# Fitting a nanobody to the helical face of a DUF2188 protein

Let's begin with the surface our nanobody covers. It belongs to a DUF2188 domain-containing protein from Cytophagales, and it is made mostly of helices, with a short stretch of loop. Leucine and isoleucine side chains form a greasy patch, accompanied by glutamines, a tryptophan and charges of both signs.

Here is the target: MWSTTHFPAAMRSLNPSTRAKAIEIANQLLEQGQIDNQKAVAISVDEARRWARKASSEQAWVQARTFA

And here is the starting nanobody: QVQLQESGGGLVQPGSSLRLSCAASGFTFSEYTMAWVRQAPGKGPEWVSSIRDDSSLTWYATSVKGRFSISRDNPSKTLYLQMNSLRPEDSAVYYCARAEHIVGLSGVDYRGQGTQVTVSS

We number sequentially along each chain, without an antibody numbering scheme. Every structure and binding change here is a computer prediction, not a laboratory observation.

The binder's CDR1 loop lies by target Lys54 and Glu58. CDR2 meets target Asp46, Glu47 and Arg50, along with the patch formed by Leu29, Ile35 and Ile43. CDR3 runs along the target helix from Lys21 to Leu29 and reaches Glu47 and Trp51, while the framework touches target Gln32 and Gln34. Each mutant is made from the best design so far, which we call the working design, and compared with it.

## 1. His101Val/Gly107Ala

The predicted interface for His101Val/Gly107Ala is likely about as good as that of the working design. Both changes are in CDR3. Valine rests against target Ile25 as histidine does, and position 107 makes no lasting contact either way. The backbone of binder Gly104 gains a hydrogen bond to target Gln28, while binder Glu100 loses one to target Trp51, perhaps an even trade. We keep the starting sequence.

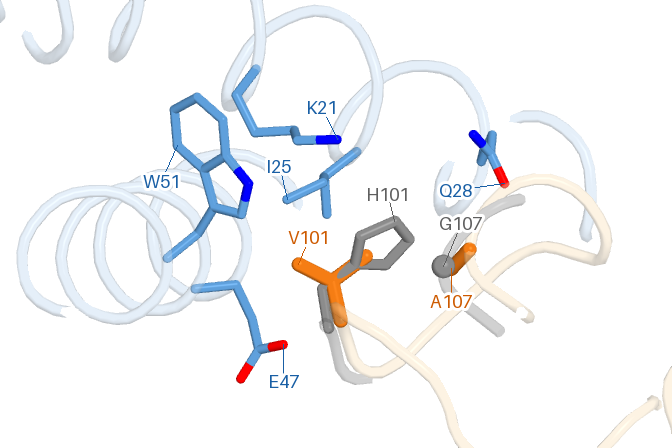
His101Val/Gly107Ala near target Lys21, Ile25, Gln28 and Trp51, with old side chains gray, new ones orange and target residues blue. In every panel, a dashed line is a polar contact in that particular model; the text goes by what most predictions agree on, which may be fewer bonds.

## 2. Glu31Thr

If you make Glu31Thr, predicted binding stays about where it is. This CDR1 position only grazes target Lys54 with either side chain, so the glutamate's charge seems to contribute little. We leave the change aside.

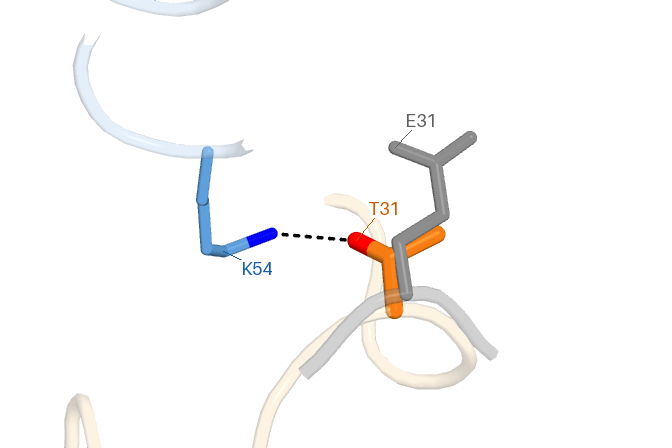
Glu31Thr beside target Lys54.

## 3. His101Gly

After His101Gly, the predicted affinity is lower. Histidine leans on target Ile25, and with glycine there the nanobody cannot be placed reliably. Since the mutant carrying valine is tolerated, position 101 probably needs some side chain to cover Ile25. Glycine may also make CDR3 too flexible.

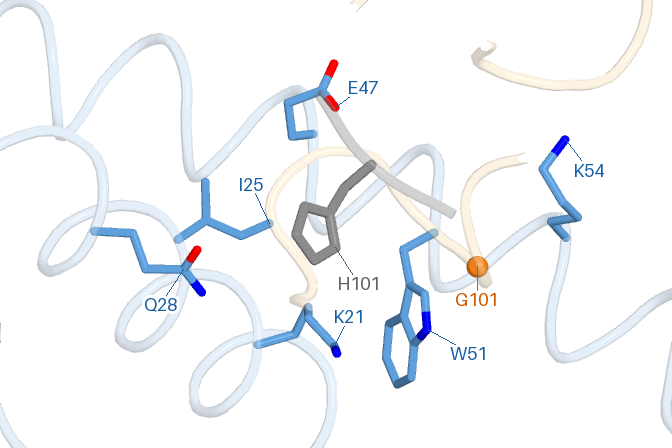
His101Gly laid onto the working design's pose, with target residues including Lys21, Ile25 and Gln28.

## 4. Tyr32Phe

The modelled interface for Tyr32Phe is likely on a par with the working design's. In CDR1, tyrosine lies against target Lys54 and hydrogen-bonds to target Glu58. Phenylalanine lacks the hydroxyl for that bond and only brushes the lysine. Those contacts appear to be worth little in this setting, but with nothing gained, tyrosine stays.

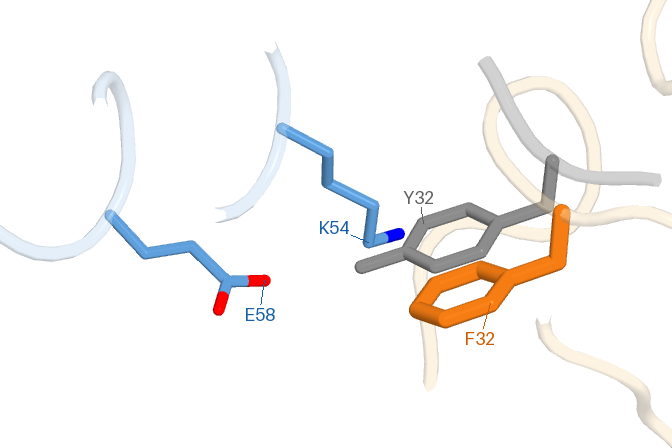
Tyr32Phe with target Lys54 and Glu58.

## 5. His101Gly/Ser106Asn

If you make His101Gly/Ser106Asn, computed binding goes down. These CDR3 changes remove the histidine that covers target Ile25 and the serine that hydrogen-bonds to target Glu24 and Gln28. The mutant's position on the target is uncertain. Glycine is already unfavorable alone, so all we learn about asparagine is that it fails to rescue it.

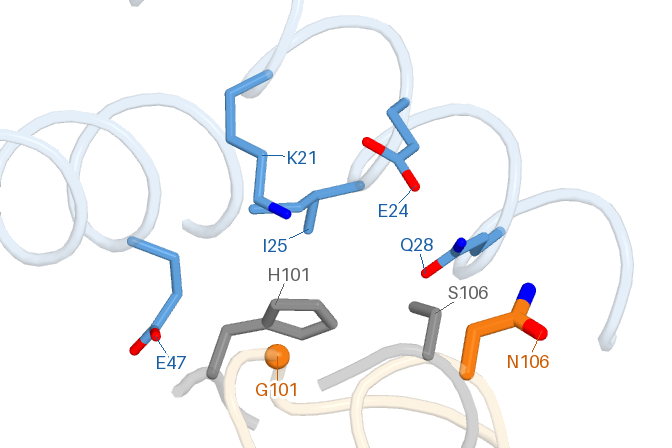
His101Gly/Ser106Asn with target Lys21, Glu24, Ile25, Gln28 and Glu47.

## 6. Arg52Tyr/Glu100Leu

After Arg52Tyr/Glu100Leu, the expected affinity is lower. In the working design, CDR2's Arg52 forms salt bridges with target Asp46 and Glu47. CDR3's Glu100 pairs with target Lys21 and both touches and hydrogen-bonds to target Trp51. Neutral replacements cannot make salt bridges, which may explain the loss, but we have no trustworthy structure and cannot divide the blame.

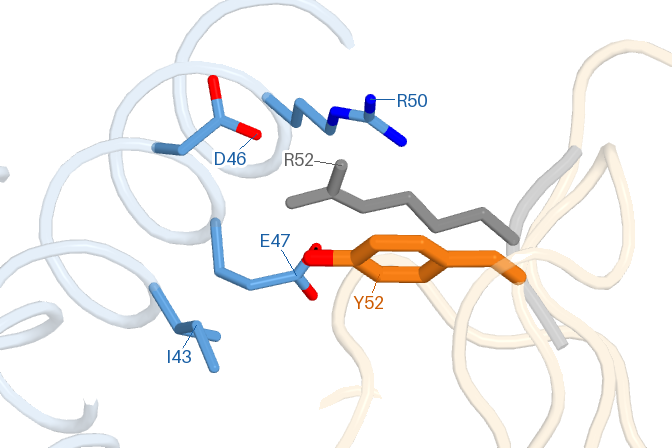
The Arg52Tyr change with target Ile43, Asp46, Glu47 and Arg50.

## 7. Arg52Asn

The predicted interface for Arg52Asn is likely worse than that of the working design. Now position 52 changes alone, and again no dependable binding arrangement emerges. Asparagine is short and uncharged, presumably a poor partner for target Asp46 and Glu47. Notice that the binder's arginine seems worthwhile even though it lies against a like charge, target Arg50.

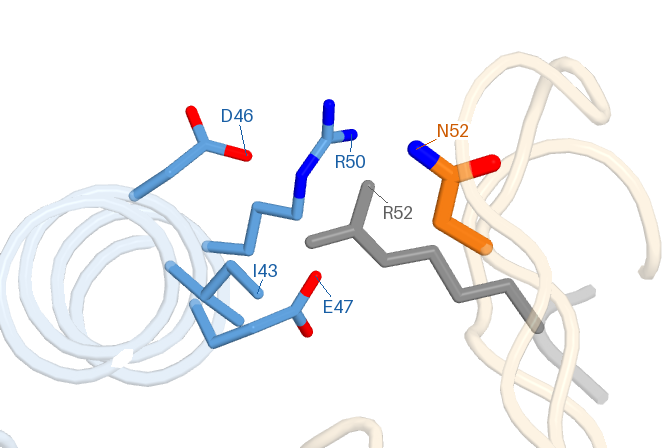
Arg52Asn with target Ile43, Asp46, Glu47 and Arg50.

## 8. Glu31Asp

If you make Glu31Asp, modelled binding essentially stays put. The shorter acid gives up a glancing contact with target Lys54, apparently at little cost. Our working design is still the starting nanobody.

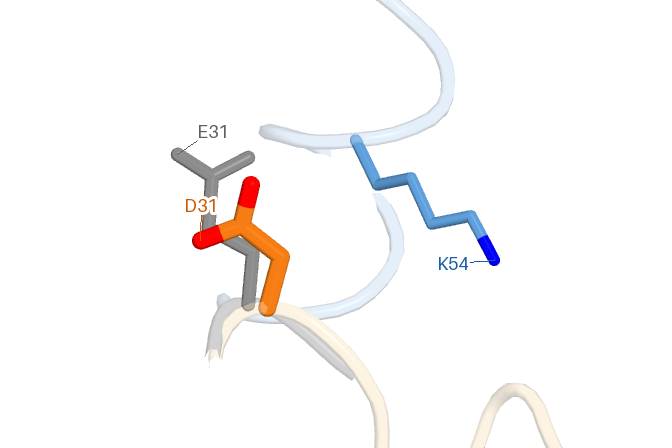
Glu31Asp beside target Lys54.

## 9. Val103Ile

After Val103Ile, the predicted affinity is higher. Valine in CDR3 sits against target Gln28 and Leu29. Isoleucine, one carbon larger, keeps both and also reaches target Gln32. In the binder's framework, the Tyr60 backbone gains a hydrogen bond to that same glutamine, and Thr62 gains one to target Gln34. Fuller packing plausibly helps this edge of the interface settle. We carry Ile103 forward.

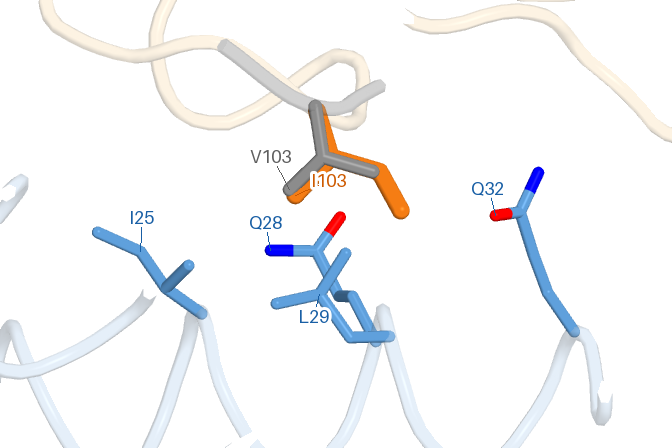
Val103Ile with target Ile25, Gln28, Leu29 and Gln32.

## 10. Glu31Thr/Gly107Ala

The computed interface for Glu31Thr/Gly107Ala is likely better than the working design's. Binder Glu31 by now hydrogen-bonds to target Lys54 through its backbone, and threonine also makes a hydrogen bond to that lysine. Position 107 still has no persistent contact, though alanine might stiffen CDR3.

We have seen both changes in neutral mutants, but neither is tested alone alongside Ile103. The contacts do not clearly explain the gain, so we credit the pair and keep both.

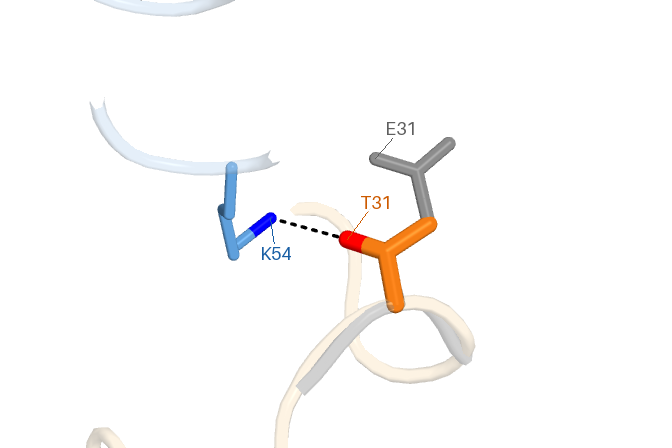
The Glu31Thr change with target Lys54.

## 11. Ile103Val

If you make Ile103Val, predicted binding goes down. Valine still meets target Gln28 and Leu29 but falls short of target Gln32, and the bond from binder Tyr60's backbone to that glutamine disappears. This reversal supports the idea that the extra carbon matters. Isoleucine stays.

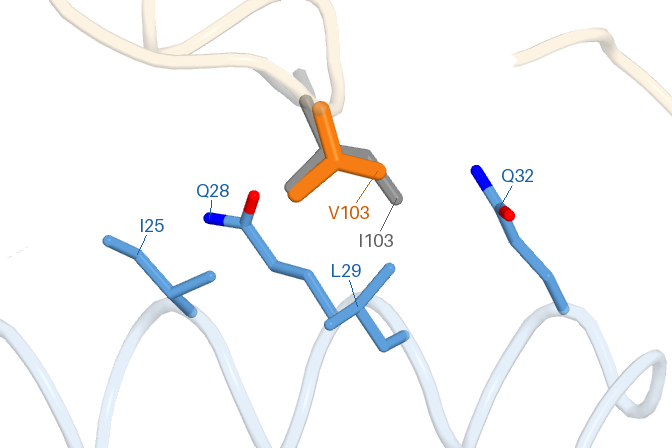
Ile103Val with target Ile25, Gln28, Leu29 and Gln32.

## 12. Glu100Asp

After Glu100Asp, the predicted affinity is much higher. In the working design at this point, the CDR3 glutamate only hydrogen-bonds to target Trp51 and lacks the salt bridge it makes in the starting complex. Aspartate pairs with target Lys21 and nestles against Trp51. Next door, binder His101 gains hydrogen bonds to target Lys21 and Gln28, and binder Tyr32 recovers its bond to target Glu58.

The charge is unchanged, so the likely lesson is about length: a shorter acid may let the loop seat more snugly. Asp100 joins the working design.

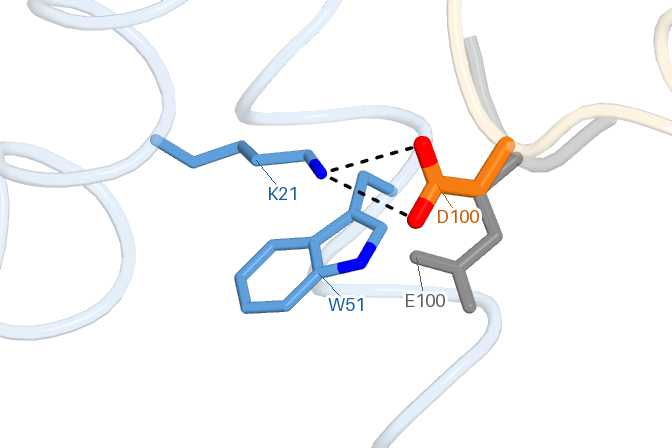
Glu100Asp with target Lys21 and Trp51.

## 13. Tyr32Asp/Asp100Tyr

The modelled interface for Tyr32Asp/Asp100Tyr is likely far worse than that of the working design. Tyrosine at 100 still touches target Trp51 but cannot form the salt bridge to target Lys21. Aspartate at 32 scarcely reaches target Lys54 and loses the bond to target Glu58. Binder Thr31 and His101 lose their hydrogen bonds to the target too. Given the previous mutant, we might suspect position 100, but either change could contribute.

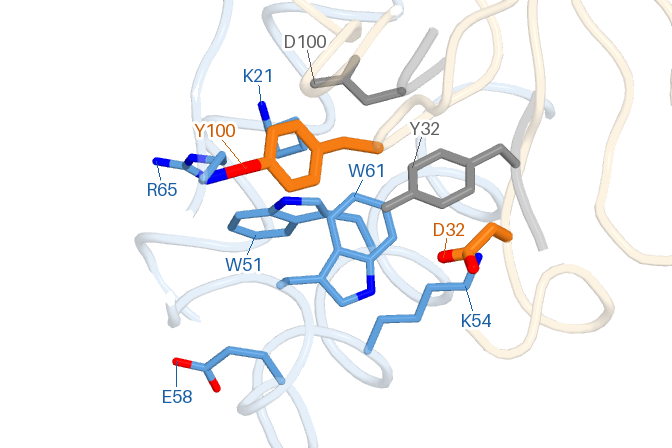
Tyr32Asp/Asp100Tyr with target residues including Lys21, Trp51, Lys54 and Glu58.

## 14. Leu57Phe

If you make Leu57Phe, computed binding drops sharply. This CDR2 leucine just skims target Ile43 and Glu47, whereas phenylalanine presses against Ile43. But look at its neighbor: binder Trp59 loses its own contact with Ile43 and now leans on target Gln32. Binder Thr31 also loses its bond to target Lys54. The new ring seems to win its contact by displacing a more useful one, so we keep leucine.

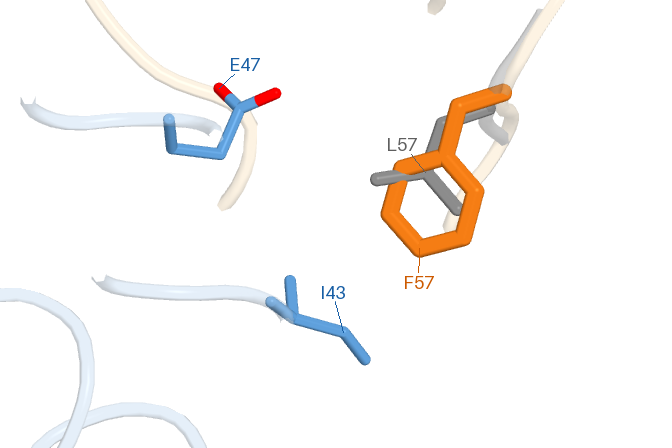
Leu57Phe with target Ile43 and Glu47.

## 15. Asp54Thr

After Asp54Thr, the expected affinity is lower. The CDR2 aspartate forms a salt bridge with target Arg50, while threonine finds no stable partner. Binder Asp53 also pairs with that arginine, but apparently does not suffice on its own.

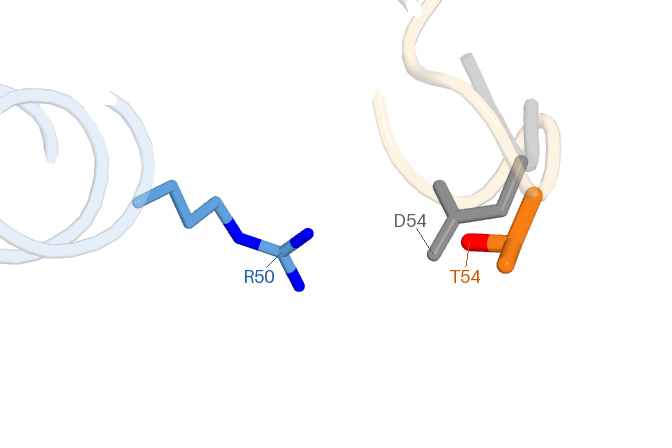
Asp54Thr beside target Arg50.

## 16. Arg52Ser

The predicted interface for Arg52Ser is likely far worse than the working design's. Serine has neither the reach nor the charge to replace the salt bridges to target Asp46 and Glu47. That reading fits the other replacements here, although the mutant's placement is too uncertain to show new contacts.

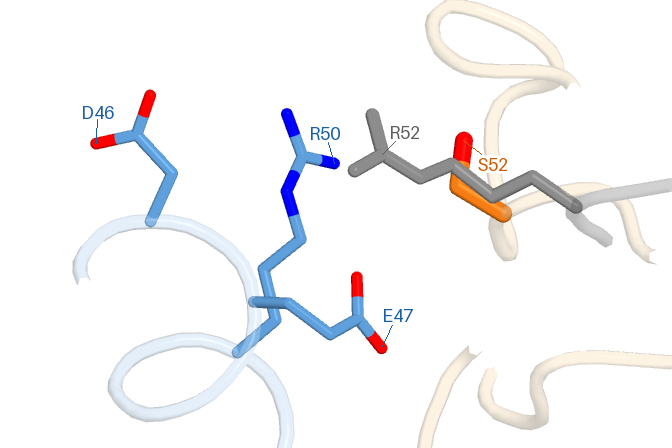
Arg52Ser with target Asp46, Glu47 and Arg50.

## 17. Arg52Asp/Trp59Leu

If you make Arg52Asp/Trp59Leu, modelled binding falls a long way. One CDR2 change puts an acid where arginine faces target Asp46 and Glu47. The other removes the broad ring that covers target Leu29, Ile35 and Ile43 and hydrogen-bonds to target Gln32. Repulsion and lost packing are both plausible, but no reliable complex emerges, and the tryptophan's share is not isolated. We keep neither change.

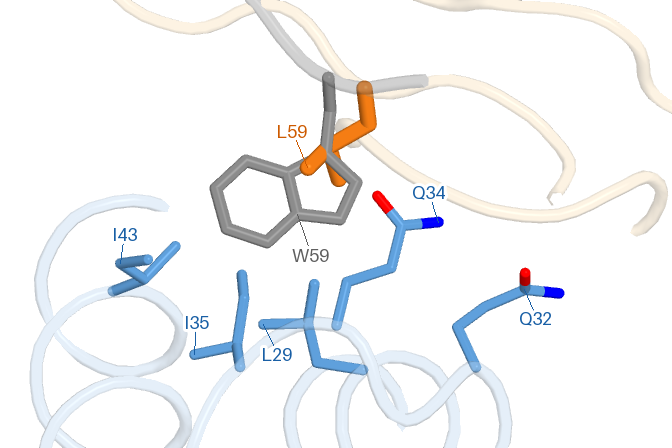
The Trp59Leu change with target Leu29, Gln32, Gln34, Ile35 and Ile43.

## What this target wants from a binder

The best design overall carries Glu31Thr/Glu100Asp/Val103Ile/Gly107Ala. It is predicted to bind far better than the starting nanobody, and its interface is modelled with confidence.

Here is its sequence: QVQLQESGGGLVQPGSSLRLSCAASGFTFSTYTMAWVRQAPGKGPEWVSSIRDDSSLTWYATSVKGRFSISRDNPSKTLYLQMNSLRPEDSAVYYCARADHIIGLSAVDYRGQGTQVTVSS

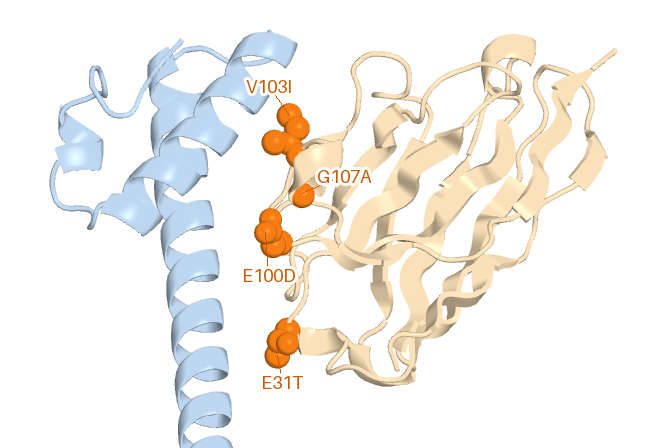
The whole final complex, with the target pale blue, the binder pale orange and the side chains that differ from the start as orange spheres.

So what do the predictions favor? First, they favor complementary charges of the right length. Binder Arg52 spans target Asp46 and Glu47, binder Asp53 and Asp54 hold target Arg50, and a short acid at binder position 100 meets target Lys21 beside Trp51.

Second, they favor close coverage of the target's greasy side chains. Binder Trp59 lies over target Leu29, Ile35 and Ile43, and isoleucine at 103 extends from target Gln28 and Leu29 to Gln32. Position 101 wants a side chain against target Ile25, with histidine offering hydrogen bonds as well. Around these, binder Ile102 meets target Glu47, Ser106 bonds to target Glu24 and Gln28, and the framework bonds to target Gln32 and Gln34, though their separate worth is untested. Binder Thr31 and Ala107 are favored as a pair.

The predictions argue against replacing the binder's Arg52, removing its acid at 54, putting glycine at 101, crowding Trp59 with a ring at 57, or swapping the tyrosine and aspartate at 32 and 100. On this surface, they favor keeping the charge pairs and adjusting the fit, often by a single carbon.